The target is a DUF6894 domain-containing protein from Brevundimonas.

Target sequence: MSGYRLKLGVAGVDERLQLTAVDDNAARRQALLTMGDMLRDQAFRGDYGAALDLVVLNAGGDIVYEIHVTVT

Starting nanobody, numbered sequentially along the chain: EVQLQASGGGFVQPGGSLRLSCAASGAILNLRIMGWFRQAPGKEREFVSAINVGGDGIHYYADSVKGRFTISRDNSKNTVYLQMNSLRAEDTATYYCAWAPSLFSLRGDPYWGQGTQVTVSS

A model of the two together, with the target as the first chain:
């Protein structure tokens, strides 16, 4: 069982990282916390217009959670 | 400024283990994520593992090291560790510690420490 993966941004599959999560809810929580760090970083860098995307996949490749942030 | 000091590299036979350490010092208030990259001669630097040191402790691993490498932290010492088990010749590389404010910045343009050499040879 290979666990969960994160996909960052709109880049291809080579940007995927492995998560250590015991279930879907843990993976969703980790994804939200990861997005929080990224938004904080964006704010401190002054990059106010960048869109951020984060997708969580289970071991079977199914999407479990998606976070898409757009700024207008 | 943040300084990163990596240590623990060396020579080891295949199947052996090493533990790398990366100690952070200086202006560490914005230190949210620390990680390890590696670069073998003639290859591009590649991501190995990362840990959120700023609070939640989320761990991230490249596919090639999952199950063999374990990242951990000791925030009282501002240090992260990479325990490398079941080492293979393919793991031979210079290992670099890095930090960034986020996982996105770590994968893009992190702040680098000096490298430590790991050589796995029969």
């Amino acid at each position: 069982m290979s666990g969960y993966r994160l996909k960052l941004g709109v880049a291809g599959v080579d940007e995927r990282l492995q998560l250590t999560a015991v279930d879907d809810n843990a993976a969703r929580r980790q994804a939200l916390l990861t997005m929080g760090d990224m938004l904080r970083d964006q704010a401190f860098r002054g990059d106010y217009g960048a869109a951020l995307d984060l997708v969580v996949l289970n071991a079977g490749g199914d999407i479990v959670y998606e976070i898409h942030v757009t700024v207008t | 400024e943040v300084q990163l000091q990596a240590s623990g590299g060396g020579f080891v036979q295949p199947g052996g283990s090493l533990r790398l350490s990366c100690a952070a010092s200086g202006a560490i208030l914005n230190l949210r994520i620390m990680g390890w990259f590696r670069q073998a001669p003639g290859k591009e630097r590649e991501f190995v593992s990362a840990i959120n040191v700023g609070g939640d402790g989320i761990h991230y691993y490249a596919d090639s090291v999952k199950g063999r490498f374990t990242i951990s932290r000791d925030n009282s010492k501002n240090t992260v560790y990479l325990q490398m088990n079941s080492l293979r010749a393919e793991d031979t590389a210079t290992y670099y510690c890095a930090w960034a404010p986020s996982l996105f910045s770590l994968r893009g343009d992190p702040y680098w420490g000096q490298g430590t050499q790991v050589t796995v040879s029969s």

All structures and binding effects described here are computed predictions, not measurements.

## Design 1: S105Y

Problem: Ser105, in the binder's CDR3 loop, hydrogen-bonds to Asp41 on a target helix. Does S105Y make a better or a worse predicted binder?

Solution: A worse one, so serine stays. The model finds no reliable placement for this design. Tyrosine also has a hydroxyl, but its ring probably holds that group too far out to serve the same purpose.

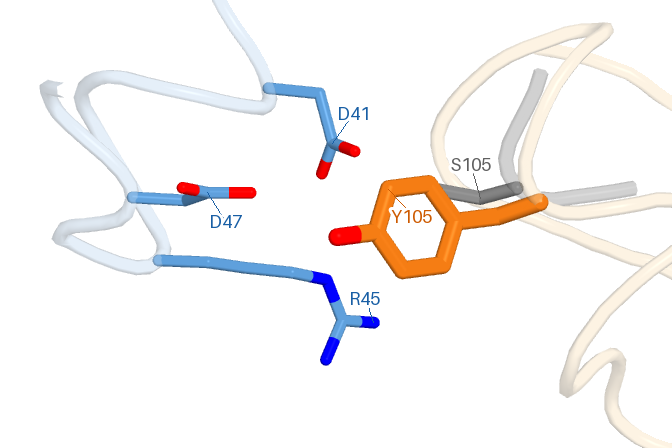
S105Y, with the old side chain in gray, the new one in orange, and target Asp41, Arg45 and Asp47 in blue. The close-ups each come from a single predicted structure, whose polar contacts are dashed; the text counts only contacts that most of the models share.

## Design 2: P101V

Problem: The binder's Pro101, also in CDR3, rests against target Asp41. Is the P101V variant expected to bind better or worse than the starting design?

Solution: Worse; predicted binding drops, and the substitution is set aside. The bound arrangement is too uncertain for contacts to explain the loss.

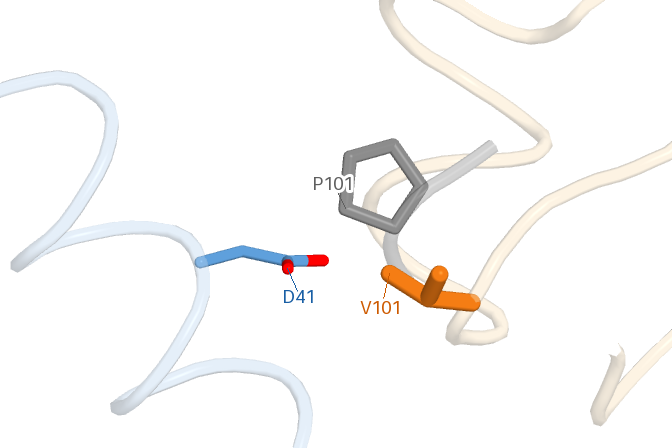
P101V beside target Asp41.

## Design 3: P101R

Problem: The binder still has Pro101 against target Asp41. How would P101R change its modelled engagement with the target?

Solution: It strengthens predicted engagement, making this the best design so far. Arg101 keeps the contact with Asp41 and also reaches target Phe44. Its length probably helps it cover more of the helix, and its positive charge may suit the acidic surroundings.

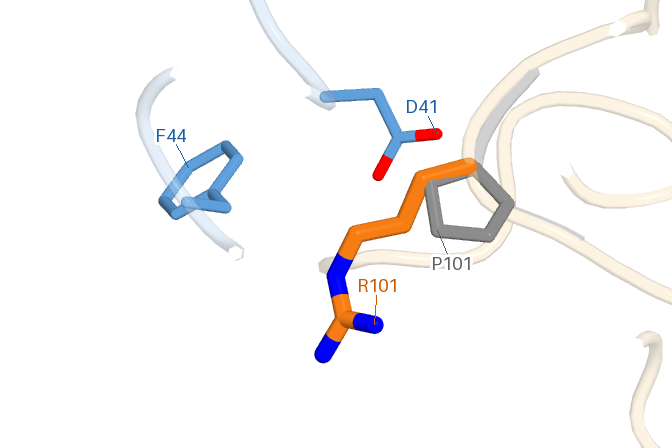
P101R with target Asp41 and Phe44.

## Design 4: R32N

Problem: Arg32, in the binder's CDR1, forms a salt bridge with target Asp37 but sits near the like charge of target Arg40. Will R32N let the binder engage more strongly in the model?

Solution: No, it is predicted to engage less strongly, so Arg32 stays. Asn32 only grazes those two residues, and two binder contacts disappear elsewhere: Leu103 with target Thr34, and Arg107 with target Leu17. Losing the attraction to Asp37 seems to outweigh any relief from repulsion.

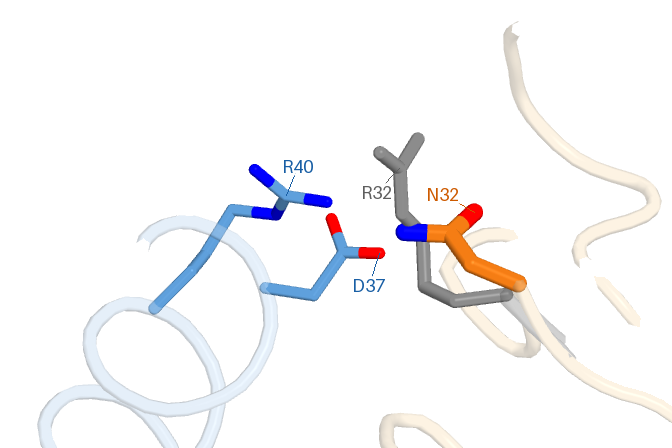
R32N near target Asp37 and Arg40.

## Design 5: D56E and F104L

Problem: The binder's Asp56, in CDR2, lies against target Leu33, and its Phe104, in CDR3, against target Met38. Is the interaction likely to be reinforced by D56E with F104L?

Solution: Yes, it is predicted to be reinforced, and both substitutions join Arg101 in the best design so far. Glu56 still touches Leu33, while Leu104 meets target Val10 as well as Met38. The binder's Tyr60 gains packing against target Thr34 and its Ser105 adds a backbone hydrogen bond to target Asp41, though its Arg107 leaves target Leu17. Leucine may fit this hydrophobic patch better than a flat ring, but neither substitution can be credited alone.

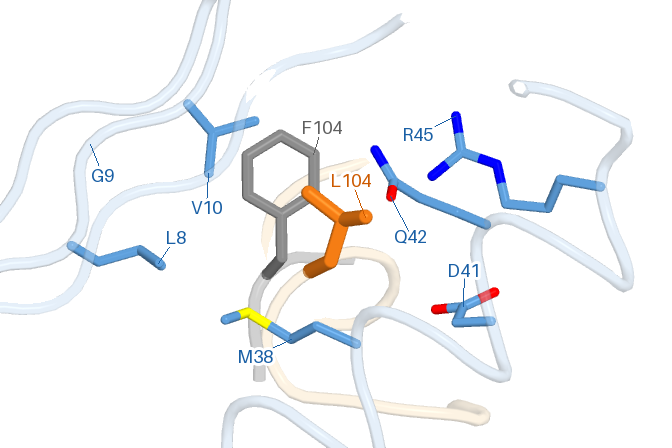
F104L among target residues including Val10, Met38 and Gln42.

## Design 6: R101Q and S102H

Problem: The binder's Arg101 touches target Asp41 and Phe44. Its neighbour Ser102 nestles against target Asp37, Met38 and Asp41, hydrogen-bonding to the last. Is predicted binding preserved, improved or reduced following R101Q and S102H?

Solution: Greatly reduced in the prediction, and neither is kept. No dependable bound structure emerges. Removing a charge near Asp41 or crowding the helix with a ring could each contribute.

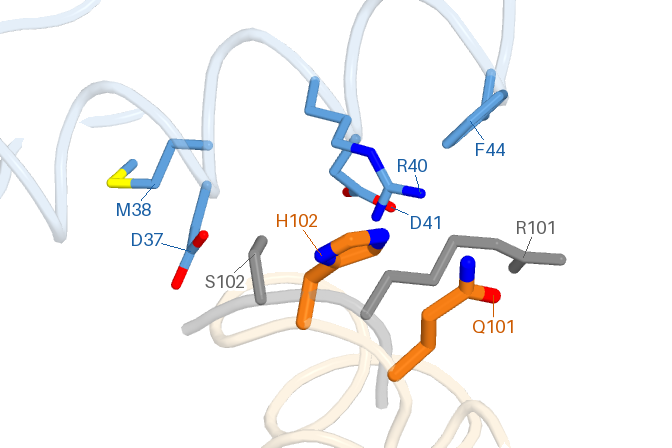
R101Q and S102H with target Asp37, Met38, Arg40, Asp41 and Phe44.

## Design 7: R32K

Problem: The binder's Arg32 pairs with target Asp37, close to target Arg40. Does R32K turn this into a better or a worse predicted binder?

Solution: Neither; it stays comparable, and arginine is retained. Lys32 makes no consistent contact with the target. Since lysine is tolerated where asparagine is not, positive charge in this region may matter more than a particular salt bridge.

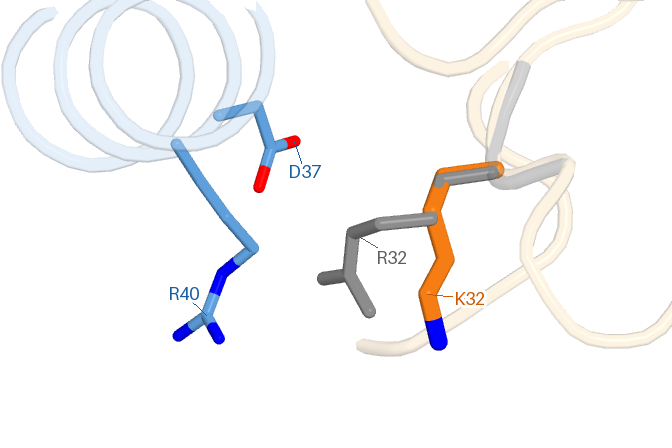
R32K near target Asp37 and Arg40.

## Design 8: I58L

Problem: Ile58, in the binder's CDR2, sits against Gln30 and Leu33 of the target helix. Should we expect I58L to bind better or worse than the best design so far?

Solution: Worse; computed binding drops, and Ile58 stays. Leu58 touches the same two residues, so the contacts do not explain the difference. Isoleucine's shape may simply fit this surface more closely.

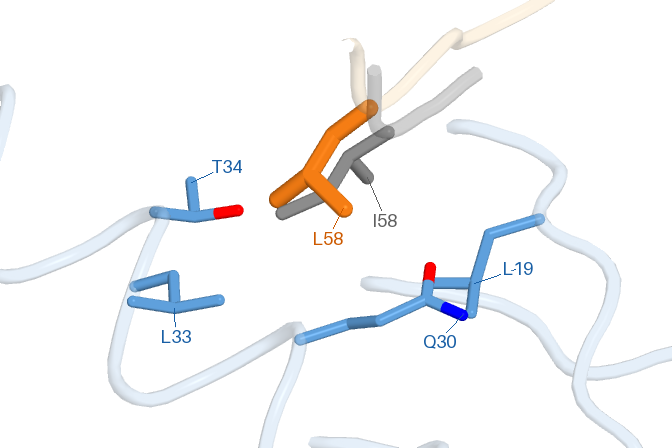
I58L with target Leu19, Gln30, Leu33 and Thr34.

## Design 9: S105A

Problem: The binder's Ser105 now hydrogen-bonds to target Asp41 through both backbone and side chain. How would S105A change modelled engagement?

Solution: It weakens predicted engagement, so serine remains. Ala105 makes only glancing contact with Asp41. Alanine is too small to be a likely source of crowding, which points to the missing hydroxyl as the cause.

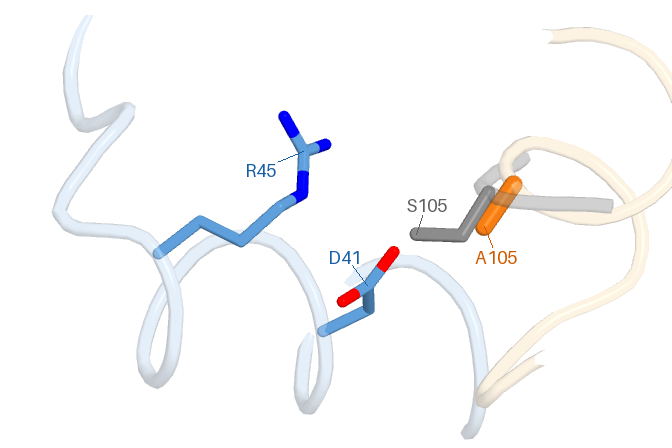
S105A beside target Asp41 and Arg45.

## Design 10: S102G

Problem: The binder's Ser102 touches target Asp37 and Met38 and hydrogen-bonds to Asp41. Will S102G let the modelled binder engage more strongly?

Solution: No, about as strongly by prediction, and Ser102 is kept. Gly102 hardly reaches Asp41, but the backbone of binder Leu104 gains a hydrogen bond to it. Binder Leu103 also trades target Leu17 for Met38. The loop appears to adjust enough to make up for the missing side chain.

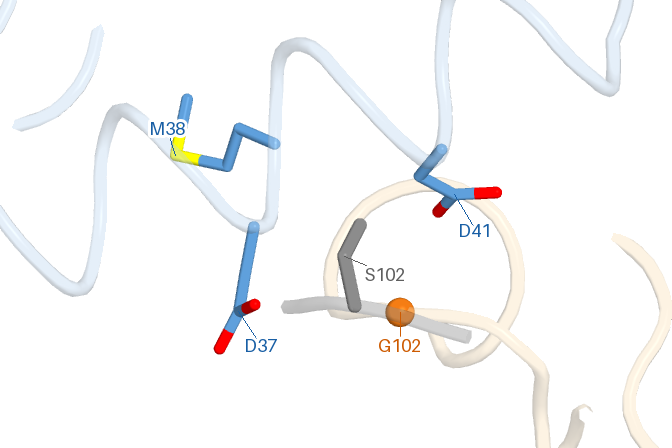
S102G with target Asp37, Met38 and Asp41.

## Design 11: I58Y and S102K

Problem: The binder's Ile58 meets the target helix at Gln30 and Leu33, and its Ser102 meets it at Asp37, Met38 and Asp41. Are I58Y and S102K likely to reinforce the interaction?

Solution: No, they are predicted to undermine it severely, and both are dropped. The model cannot place the binder with confidence. Larger side chains may crowd the helix, although the two effects cannot be separated here.

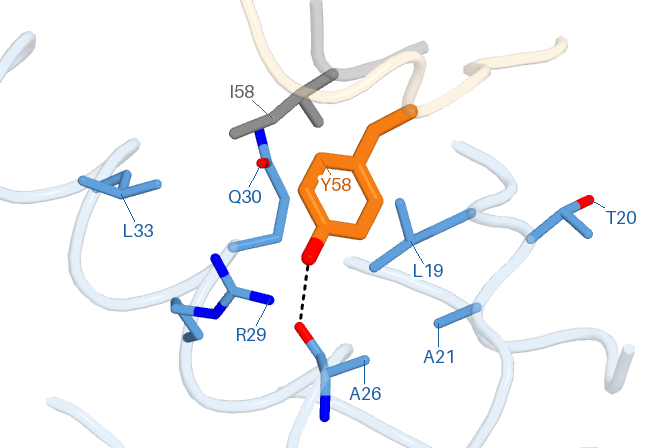
I58Y among target residues including Leu19, Arg29, Gln30 and Leu33.

## Design 12: S105F

Problem: The backbone and hydroxyl of binder Ser105 both bond to target Asp41. Is computed binding preserved, improved or reduced following S105F?

Solution: Predicted binding is sharply reduced, and Ser105 stays. The complex has no trustworthy arrangement. With tyrosine, alanine and phenylalanine all faring worse, this position seems to need both small size and a hydroxyl.

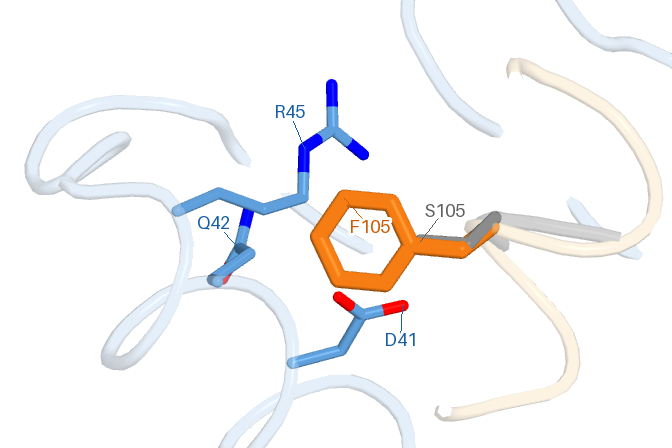
S105F, laid onto the earlier design's pose, with target Asp41, Gln42 and Arg45.

## Design 13: S102N

Problem: The binder's Ser102 lies against target Asp37 and Met38 while bonding to Asp41. Would you expect S102N to make a better or a worse binder?

Solution: A far worse predicted binder, so the substitution is discarded. Its position on the target is uncertain. Asparagine can form hydrogen bonds, but its extra bulk may be hard to accommodate in this design.

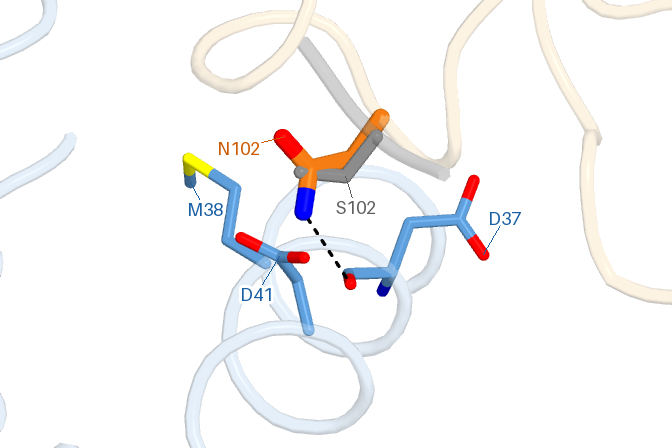
S102N beside target Asp37, Met38 and Asp41.

## Design 14: N52R

Problem: Asn52, in the binder's CDR2, hydrogen-bonds to target Asp37. Is the N52R variant predicted to bind better or worse than the best design so far?

Solution: Far better; predicted binding improves greatly, and this becomes the best design so far. Arg52 forms a salt bridge with Asp37 and lies against target Leu33. Arginine probably suits both features of this helix, offering a charged tip to the acid and a long aliphatic stem to the leucine.

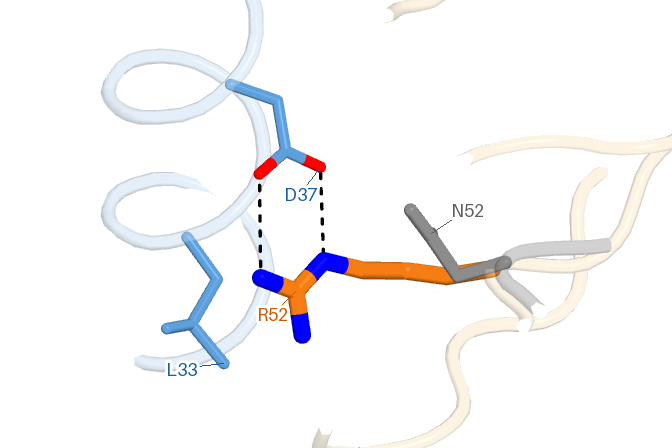
N52R with target Leu33 and Asp37.

## Design 15: I58Q

Problem: With Arg52 in place, the binder's Ile58 still rests on target Gln30 and Leu33. How would I58Q change computed engagement?

Solution: It greatly weakens predicted engagement, so isoleucine remains. Gln58 keeps Gln30 but loses Leu33. Binder Lys66 gains a hydrogen bond to target Gln18, while binder Leu103 loses target Thr34. A polar amide is probably a poor replacement for isoleucine's hydrophobic packing.

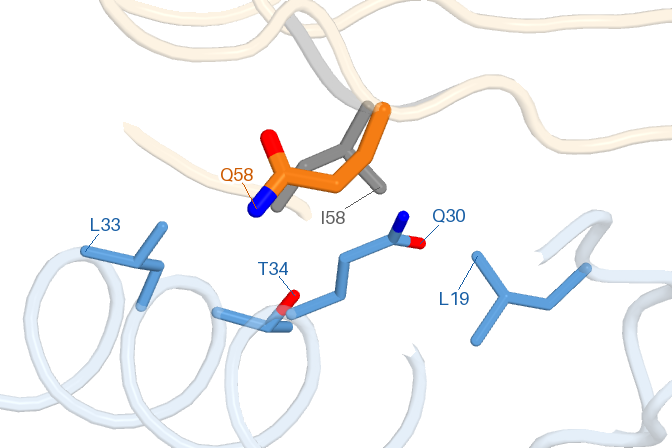
I58Q with target Leu19, Gln30, Leu33 and Thr34.

## Design 16: L104I

Problem: The binder's Leu104 touches target Val10, Met38 and Gln42. Will L104I give stronger engagement in the model?

Solution: No, predicted engagement is about the same, and Leu104 stays. Ile104 keeps Met38 and exchanges the other partners for target Leu52. This patch seems to accept either aliphatic shape.

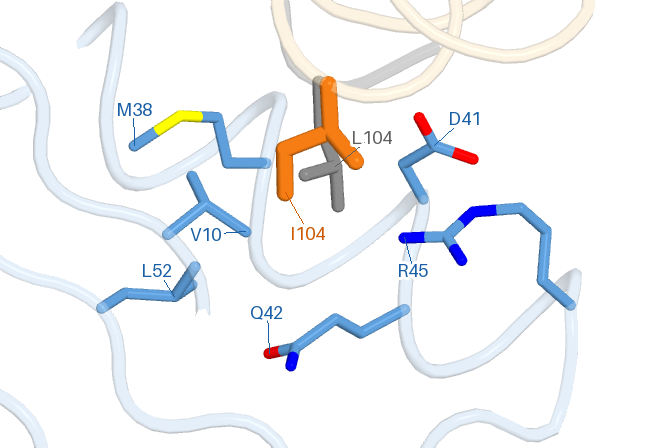
L104I among target residues including Val10, Met38, Gln42 and Leu52.

## Design 17: I58Q and R107H

Problem: The binder's Ile58 contacts target Gln30 and Leu33, and its Arg107, in CDR3, forms a salt bridge with Glu15 on a target strand. Is the interaction likely to be reinforced by I58Q with R107H?

Solution: No, it is predicted to be badly undermined, and neither is carried forward. Gln58 touches target Leu19 and Gln30 and bonds to the Gln30 backbone, but loses Leu33. Binder Glu56 likewise gives up Leu33 and bonds to Gln30. His107 touches Glu15 without a salt bridge. The new hydrogen bonds apparently cannot offset the losses, and because I58Q alone is so costly, the effect of R107H is unclear.

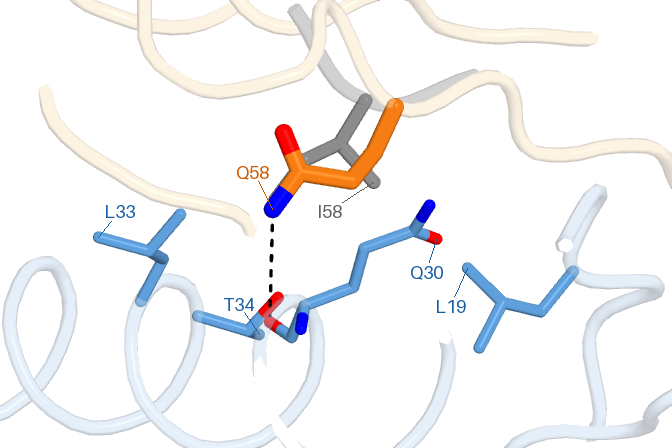
I58Q near target Leu19, Gln30, Leu33 and Thr34.

## Design 18: I58V and S102N

Problem: The binder's Ile58 touches target Gln30 and Leu33, and its Ser102 touches target Asp37, Met38 and Asp41. Is predicted binding preserved, improved or reduced following I58V and S102N?

Solution: Reduced in the prediction, so neither is kept. Both new residues retain the old partners, including the hydrogen bond to Asp41, so asparagine can be accommodated in this setting. Binder Arg32 now touches target Arg40, and binder Arg101 forms a salt bridge with Asp41 while nearing the like charge of target Arg45. Binder Leu104 loses target Gln42, and binder Ser105 loses its backbone bond to Asp41. A shift in CDR3 may contribute, as may valine's smaller surface.

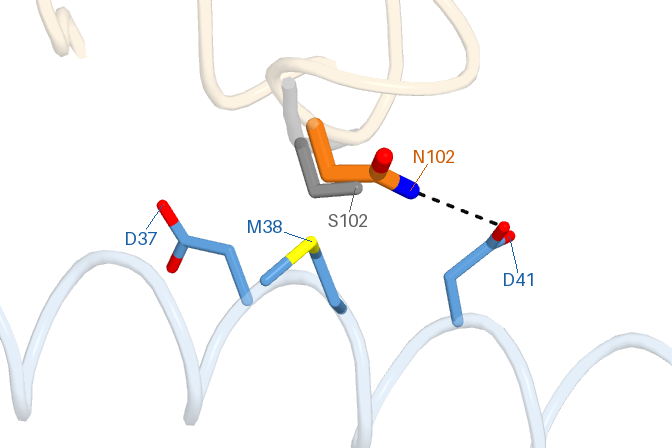
S102N with target Asp37, Met38 and Asp41.

## What the predictions favor

Design 14 is the best overall, carrying N52R, D56E, P101R and F104L. It is predicted to bind far better than the starting nanobody, with a confidently modelled interface.

Final sequence: EVQLQASGGGFVQPGGSLRLSCAASGAILNLRIMGWFRQAPGKEREFVSAIRVGGEGIHYYADSVKGRFTISRDNSKNTVYLQMNSLRAEDTATYYCAWARSLLSLRGDPYWGQGTQVTVSS

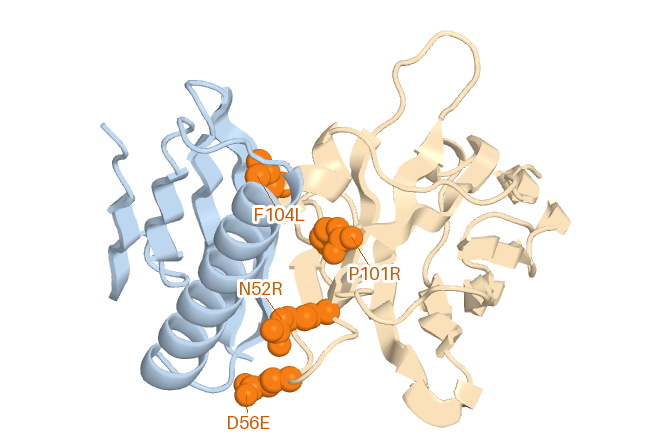
The whole final complex, with the target in pale blue, the binder in pale orange and the side chains changed by N52R, D56E, P101R and F104L as orange spheres.

The predictions favor positive charge around the target's helical Asp37 and Asp41. In the binder, that means arginine at 52 to pair with Asp37, arginine at 101 to span Asp41 and Phe44, and arginine or lysine at 32. They also favor aliphatic packing: isoleucine at 58 against target Leu33, and leucine or isoleucine at 104 against target Met38. Binder Glu56 pairs with target Arg29 in the final model, though its separate contribution is unknown.

Along the target's strands, the binder's framework residues Phe47 and Tyr60 cover Leu17, its Tyr61 and Asp63 hydrogen-bond to Gln18, and its Arg107 pairs with Glu15. None of these binder positions is tested alone.

Close to target Asp41, the predictions favor small binder residues: serine or glycine at 102, and serine at 105. They argue against enlarging either position, removing the hydroxyl at 105, neutralizing position 32, or replacing Ile58, even with its isomer leucine.